# Fitting a nanobody to a charged helical surface

A surface that mixes charges with aromatic rings poses a double problem: a binder must cover the rings with nonpolar atoms while supplying partners for the charged groups it shields from water. Such a surface, largely helical, was the site on this target, a 2,3,4,5-tetrahydropyridine-2,6-dicarboxylate N-acetyltransferase from Planctomycetota. All structures and binding effects reported here were computed, and none was measured.

Target sequence: MDGPVYPKLGRGVYIAPTAYVAGHVTLGDECTVMHQVVIRGDVSRIVIGARVNVQDGTIVHTKTGVDMAIADDVGIGHRAVVHCLRVGPHSLIGIGSIVLDDAVIGRDCIVAAGAVVPPGMQVPDGRVVAGVPARVVRDVRETDREYITFVIENYRRLNREHVAGKFPNAAPGG

Starting nanobody: DVQLQASGGGSVQAGGSLRLSCVASQNISIFKLFGWYRQVPGSQRERVALIGNGNGVDAGSVEGRFTISRDNAKNSIYLQMNNLKPEDSAVYYCRALTDNSYWGQGTQVTVSS

Here is the predicted structure of the unmutated complex.
Amino acid sequence: MDGPVYPKLGRGVYIAPTAYVAGHVTLGDECTVMHQVVIRGDVSRIVIGARVNVQDGTIVHTKTGVDMAIADDVGIGHRAVVHCLRVGPHSLIGIGSIVLDDAVIGRDCIVAAGAVVPPGMQVPDGRVVAGVPARVVRDVRETDREYITFVIENYRRLNREHVAGKFPNAAPGG
Amino acid sequence: DVQLQASGGGSVQAGGSLRLSCVASQNISIFKLFGWYRQVPGSQRERVALIGNGNGVDAGSVEGRFTISRDNAKNSIYLQMNNLKPEDSAVYYCRALTDNSYWGQGTQVTVSS
Repeated sequence: MDGPVYPKLGRGVYIAPTAYVAGHVTLGDECTVMHQVVIRGDVSRIVIGARVNVQDGTIVHTKTGVDMAIADDVGIGHRAVVHCLRVGPHSLIGIGSIVLDDAVIGRDCIVAAGAVVPPGMQVPDGRVVAGVPARVVRDVRETDREYITFVIENYRRLNREHVAGKFPNAAPGG
Repeated sequence: DVQLQASGGGSVQAGGSLRLSCVASQNISIFKLFGWYRQVPGSQRERVALIGNGNGVDAGSVEGRFTISRDNAKNSIYLQMNNLKPEDSAVYYCRALTDNSYWGQGTQVTVSS
């Protein structure tokens, strides 16, 4: 393949004007990519499922030769760094957290805000991890699962509102 | 211990509207998430709508016809149900979510064709 490589986008994807989404990237249906996000699939494939929100300032990349997968119904908080192997479905990656090479986040997990998930850490399904370096601190409760659902559904609403132009950028410099 | 009292159910013809209310026994500002759920006999409770501190979201199954809202001054959560269909007939429950989960008693909604 000698020509340019373009991402593959599902239906209903919103990509903010200041985001950079390039290379071997797949975004499933109804994904929301907010401002100043970088999703860079230039050294490996990045496959992102449906209804994933990638919030402002987040960086999604992986190491050379290691394809990365983010499953359906994942929320990725502001200014996170997702540089891992896999994130399981219906999981929340907290604001400002860092998920490092070869780490695996299970289904229904929460990575707490500011946590640093060390390389290769295997987070089982249904766990909350926190700290630097991150450790399992408790099981996810039913109320956590409902909150993850709320975040995902809230960003689906925000997606539609941004596509409809509800929040136009201010005109700086007048 | 939080008590939630749901009301506003009743019978209505298809295409009609109802507004459900849920009044809490204490200040609802301490709760981060509230929801409305419904249950038909023989099925699990189905999430209908959720609200945090801002705008609410409704489930896809209600096709944009329901709106959840909250009024902290009145310790109340509401569900505005528009363009009702017979498949919306169910017992509706409100729920407050923190580290624990608190349920109200149900209110019956019956939609006739």

Residues are numbered sequentially along each chain, without an antibody numbering scheme.

In the starting model, the target's Glu146 accepted a hydrogen bond from the binder's Tyr37 and formed salt bridges with its Arg47 and Arg95. The binder's Leu33, Leu50 and Val57 lay against the target's Phe150. Each step introduced mutations into the best design so far, called the reference.

## Step 1: Positions 33 and 97

The bottom line on p.Leu33Trp in CDR1 with p.Leu97Met in CDR3 was much poorer predicted binding. Leu33 had rested against the target's Glu146 and Phe150, and Leu97 against Thr143 and Glu146. The variant could not be placed reliably on the target. A bulky indole may have crowded the site, although this step could not separate the mutations. Neither was kept.

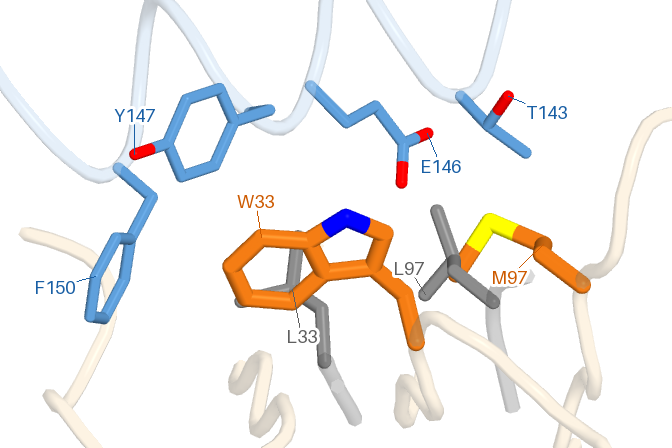
p.Leu33Trp and p.Leu97Met are shown near the target's Thr143, Glu146 and Phe150, with old side chains in gray, new ones in orange and target residues in blue. Each close-up shows one of several predicted models, with close polar atoms joined by dashes; the discussion ignores those that don't recur across predictions.

## Step 2: Positions 56, 99 and 100

With p.Gly56Ala in CDR2 and p.Asp99Leu and p.Asn100Gly in CDR3, predicted binding was far weaker than for the reference. Gly56 and Asn100 had only grazed the target, whereas Asp99 had formed a salt bridge with its loop residue Arg141. Leucine cannot pair with a charge, making it a plausible reason why no dependable complex emerged. The reference stood.

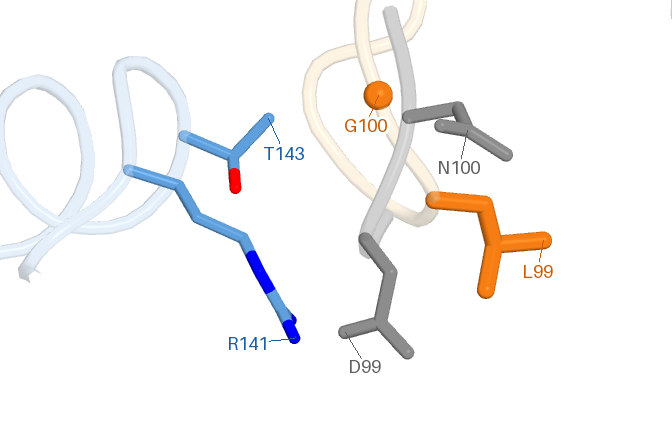
p.Asp99Leu and p.Asn100Gly are shown by the target's Arg141 and Thr143, with the variant laid onto the reference pose.

## Step 3: Positions 28 and 58

For p.Ile28Leu in CDR1 with p.Asp58Asn in CDR2, the result was a gain in predicted binding. Neither position touched the target consistently, before or after, so local contacts did not explain it. Elsewhere, the binder's Glu63 gained a salt bridge to the target's Arg160, and Asp99 a backbone hydrogen bond to Thr143, suggesting an indirect effect. This variant became the reference.

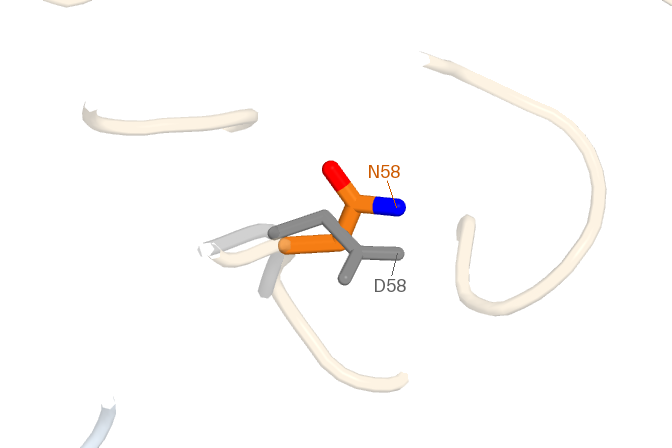
p.Asp58Asn is shown, with no target residue close enough to be drawn.

## Step 4: Positions 55 and 97

Combining p.Asn55Asp in CDR2 with p.Leu97Met in CDR3 greatly improved predicted binding. Asn55 had simply leaned on the target's Arg157. The similarly shaped aspartate kept that contact and added a salt bridge, which probably outweighed repulsion from the target's nearby Glu161. Met97 packed against Thr143 and Glu146, as leucine had. Its share of the gain was unknown, but its acceptance here cast suspicion on Trp33 in step 1. Both mutations were carried forward.

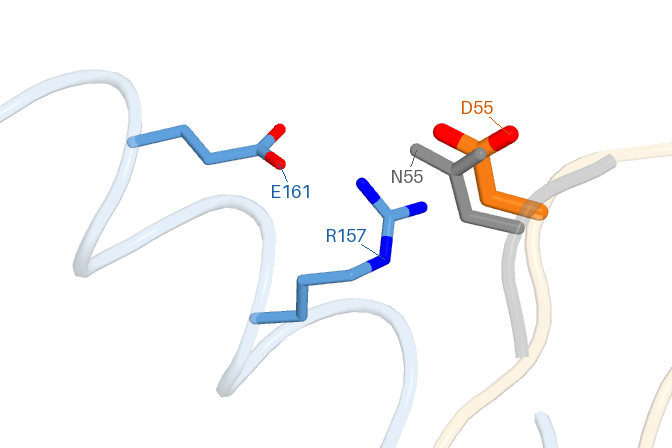
p.Asn55Asp is shown with the target's Arg157 and Glu161.

## Step 5: Positions 33 and 97

With p.Leu33Phe in CDR1 and p.Met97Asn in CDR3, computed binding fell far below that of the reference, and the variant's position on the target was uncertain. A rigid ring may have fitted poorly where leucine met the target's Glu146 and Phe150. Equally, the short, polar asparagine may have lost methionine's packing against Thr143 and Glu146. Both were discarded.

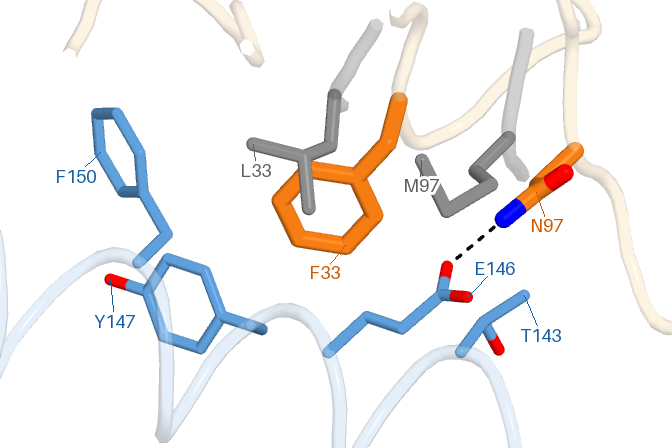
p.Leu33Phe and p.Met97Asn are shown beside the target's Thr143, Glu146, Tyr147 and Phe150.

## Step 6: Positions 32 and 55

The pairing of p.Lys32Tyr in CDR1 with p.Asp55Asn in CDR2 produced a loss in predicted binding. In the reference, Lys32 touched the target's Thr143 and formed a salt bridge with Asp144. Tyrosine instead hydrogen-bonded to Thr143 and packed against Tyr147. Asn55 still touched the target's Arg157, but without a salt bridge. The neutral contacts apparently could not repay the lost charge pairs, and the reference was retained.

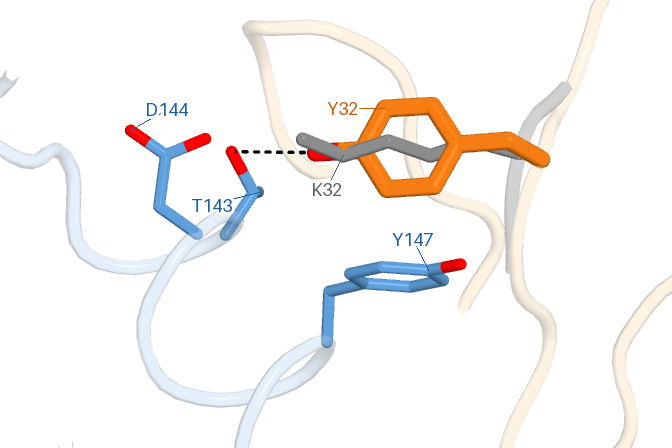
p.Lys32Tyr is shown with the target's Thr143, Asp144 and Tyr147.

## Step 7: Positions 95 and 101

The CDR3 mutations p.Arg95Lys and p.Ser101Arg gave much poorer predicted binding. Arg95 had bridged the target's Glu142 and Glu146, whereas Lys95 reached only Glu146. Arg101, replacing a marginal serine, packed against Glu142 and Thr143 and also paired with Glu146. Meanwhile, the binder's Arg47 lost its salt bridge to Glu146 and its contact with Thr149. The added charge seemed to displace an existing partner, and neither mutation was kept.

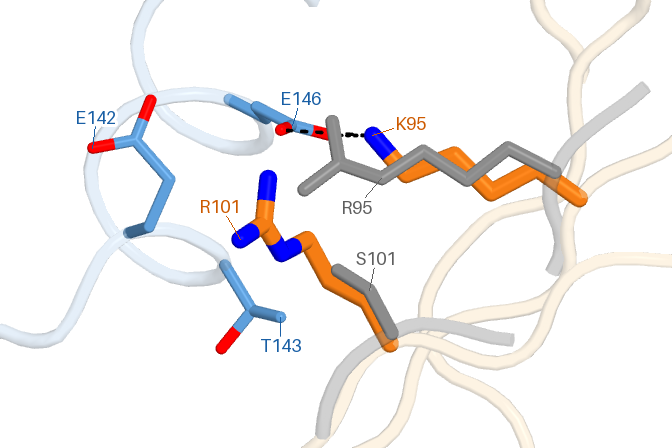
p.Arg95Lys and p.Ser101Arg are shown with the target's Glu142, Thr143 and Glu146.

## Step 8: Positions 33 and 50

With p.Leu33Arg in CDR1 and p.Leu50Thr in CDR2, binding was predicted to be far weaker. Both leucines had covered the target's Phe150, and no credible arrangement was found without them. Although the target's Glu146 lay nearby, a long charged side chain and a small polar one were probably poor substitutes against an aromatic ring. The reference was unchanged.

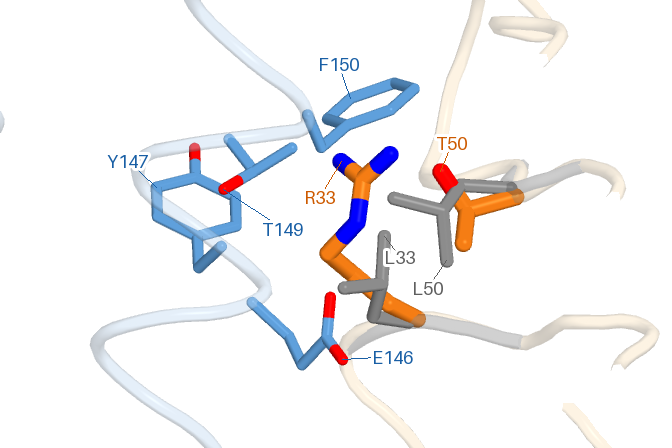
p.Leu33Arg and p.Leu50Thr are shown near the target's Glu146 and Phe150, with the variant laid onto the reference pose.

## Step 9: Positions 33, 50 and 101

Together, p.Leu33Tyr in CDR1, p.Leu50His in CDR2 and p.Ser101Gln in CDR3 brought a large predicted loss. Flat, partly polar rings replaced the leucines on the target's Phe150, while glutamine replaced a serine that had only brushed Glu142 and Thr143. No trustworthy complex resulted. Disturbed packing around Phe150 seemed the likelier cause, and the variant was set aside.

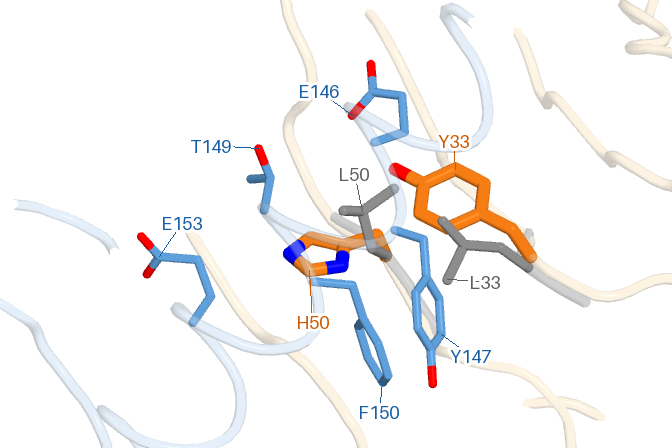
p.Leu33Tyr and p.Leu50His are shown near the target's Glu146, Phe150 and Glu153, with the variant laid onto the reference pose.

## Step 10: Positions 50 and 95

The verdict on p.Leu50Phe in CDR2 with p.Arg95Lys in CDR3 was poorer predicted binding. Phe50 kept leucine's contact with the target's Phe150 and extended to Thr149 and Glu153, while the binder's Arg47 lost touch with Thr149. Lys95 this time paired with both Glu142 and Glu146. The ring may have crowded Arg47, or lysine may have held the carboxylates less well than arginine's broad guanidinium group. Broader contact did not earn the variant a place as the reference.

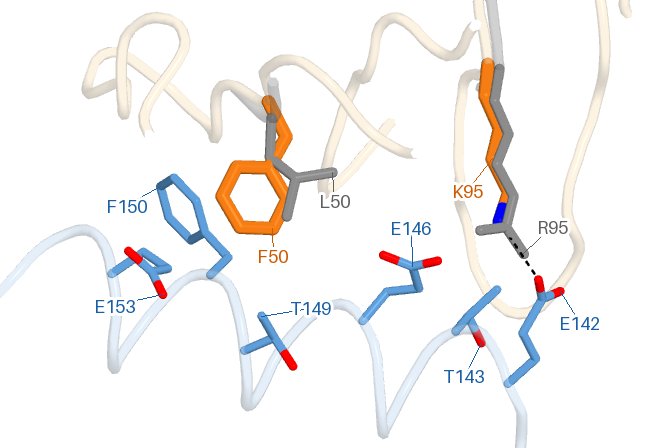
p.Leu50Phe and p.Arg95Lys are shown with the target's Glu142, Glu146, Thr149, Phe150 and Glu153.

## Step 11: Positions 33 and 95

With p.Leu33Trp in CDR1 and p.Arg95Lys in CDR3, modelled binding was much weaker than for the reference. Both original residues had contacted the target's Glu146, and the variant had no well-defined placement. Because Lys95 had allowed a defined complex in steps 7 and 10, tryptophan's bulk beside Glu146 and Phe150 was the stronger suspect. Neither mutation was adopted.

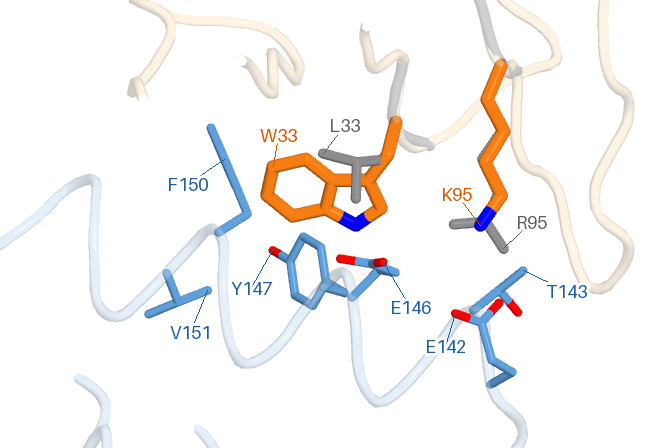
p.Leu33Trp and p.Arg95Lys are shown near the target's Glu142, Glu146 and Phe150, with the variant laid onto the reference pose.

## Step 12: Positions 33 and 57

For p.Leu33Tyr in CDR1 with p.Val57Thr in CDR2, the result was a steep predicted loss. Val57 had packed against the target's Phe150, Glu153 and Asn154, and threonine exchanged one of its methyl groups for a hydroxyl. That polarity, or another oversized residue in place of Leu33, could explain why no convincing complex formed in the model. The reference remained.

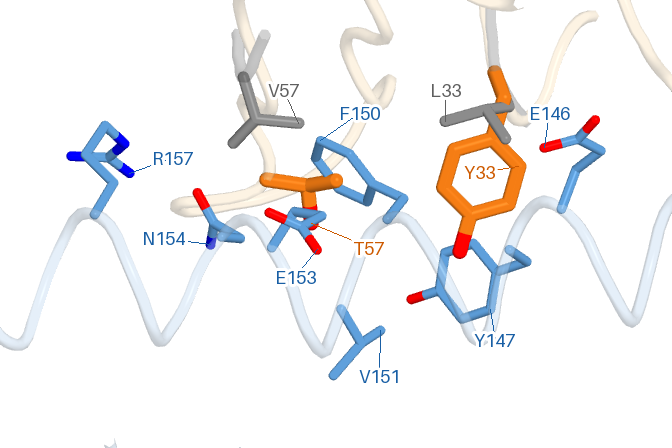
p.Leu33Tyr and p.Val57Thr are shown near the target's Phe150, Glu153 and Asn154, with the variant laid onto the reference pose.

## Step 13: Positions 29, 52 and 56

The combination of p.Ser29Glu in CDR1 with p.Gly52Arg and p.Gly56Ala in CDR2 improved predicted binding. Gly52 had scarcely reached the target's Phe150, whereas Arg52 lay against both Tyr147 and Phe150, an aromatic setting that suits arginine's long chain and flat cationic tip. The binder's Asp55 also gained contacts with Phe150 and Asn154. Position 29 still made no lasting contact, and position 56 still only skimmed Arg157. Arg52 was thus the likeliest contributor, though untested alone. All three mutations entered the reference.

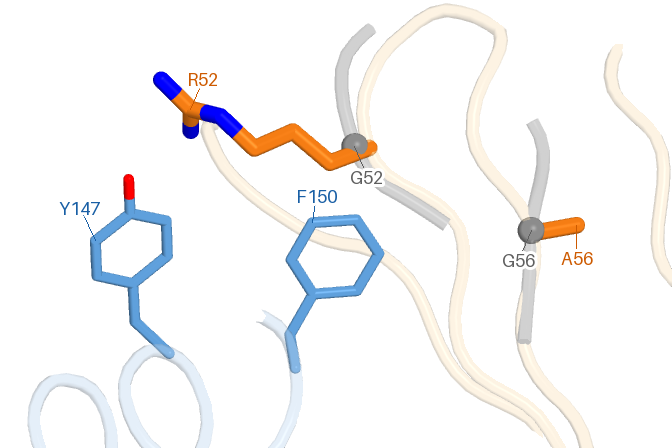
p.Gly52Arg and p.Gly56Ala are shown with the target's Tyr147 and Phe150.

## Step 14: Positions 32 and 100

With p.Lys32Ile in CDR1 and p.Asn100Arg in CDR3, predicted binding was far weaker, and the variant could not be positioned with confidence. Isoleucine removed the charge that had paired with the target's Asp144. Arginine, replacing an asparagine at the fringe of Thr143, brought positive charge toward the end of the site bearing the target's Arg141. Either could have been responsible, and both were dropped.

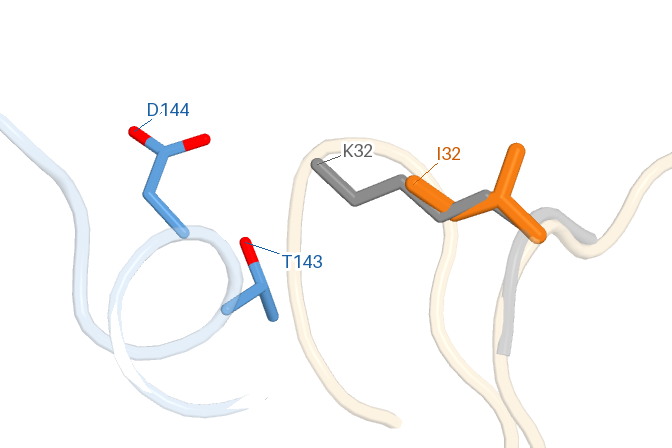
p.Lys32Ile is shown by the target's Thr143 and Asp144, with the variant laid onto the reference pose.

## Step 15: Positions 50 and 101

The outcome for p.Leu50Val in CDR2 with p.Ser101Gly in CDR3 was a large loss in predicted binding, with no reliable model of the complex. Valine, one carbon shorter than leucine, may have fallen short of the target's Phe150. Glycine may have loosened CDR3, even though Ser101 had made little contact with the target. The reference was kept.

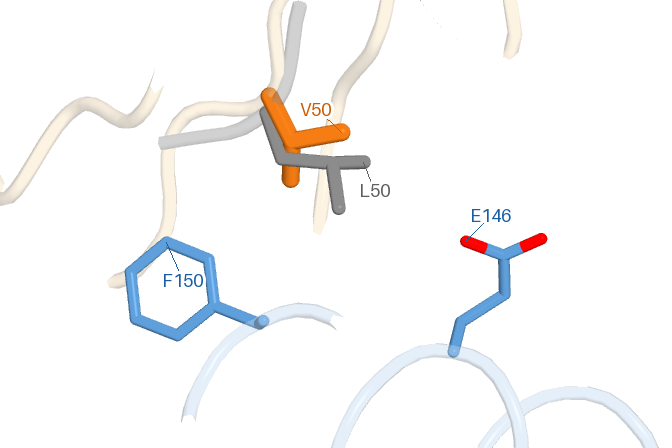
p.Leu50Val is shown with the target's Glu146 and Phe150.

## The resulting design

The best design came from step 13 and carried p.Ile28Leu, p.Ser29Glu, p.Gly52Arg, p.Asn55Asp, p.Gly56Ala, p.Asp58Asn and p.Leu97Met. Its interface was modelled with confidence, and its predicted binding far exceeded that of the starting nanobody.

Final nanobody: DVQLQASGGGSVQAGGSLRLSCVASQNLEIFKLFGWYRQVPGSQRERVALIRNGDAVNAGSVEGRFTISRDNAKNSIYLQMNNLKPEDSAVYYCRAMTDNSYWGQGTQVTVSS

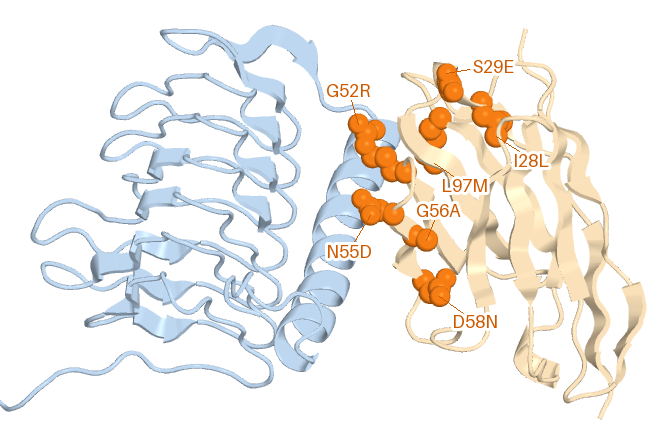
The final complex is shown with the target in pale blue, the binder in pale orange and side chains that differ from the start as orange spheres.

## What the target asked of a binder

The predictions favored an aliphatic core on the target's Phe150, supplied by the binder's Leu33, Leu50 and Val57, with Arg52 alongside on Tyr147 and Phe150. They also favored matched charges around that core: the binder's Arg47 and Arg95, supported by Tyr37, at Glu146; Arg95 at Glu142; Lys32 at Asp144; Asp55 at Arg157; and Asp99 at Arg141. The target's Thr143 was served by packing from Met97 and backbone hydrogen bonds from Thr98 and Asp99.

Every mutation was tested in company, so the cautions are inferences. The predictions disfavored variants that enlarged Leu33, replaced Leu50 with something smaller, aromatic or polar, shortened Arg95 to lysine, or neutralized a paired charge. They also argued against crowding another cation onto the target's Glu146, which already had its partners.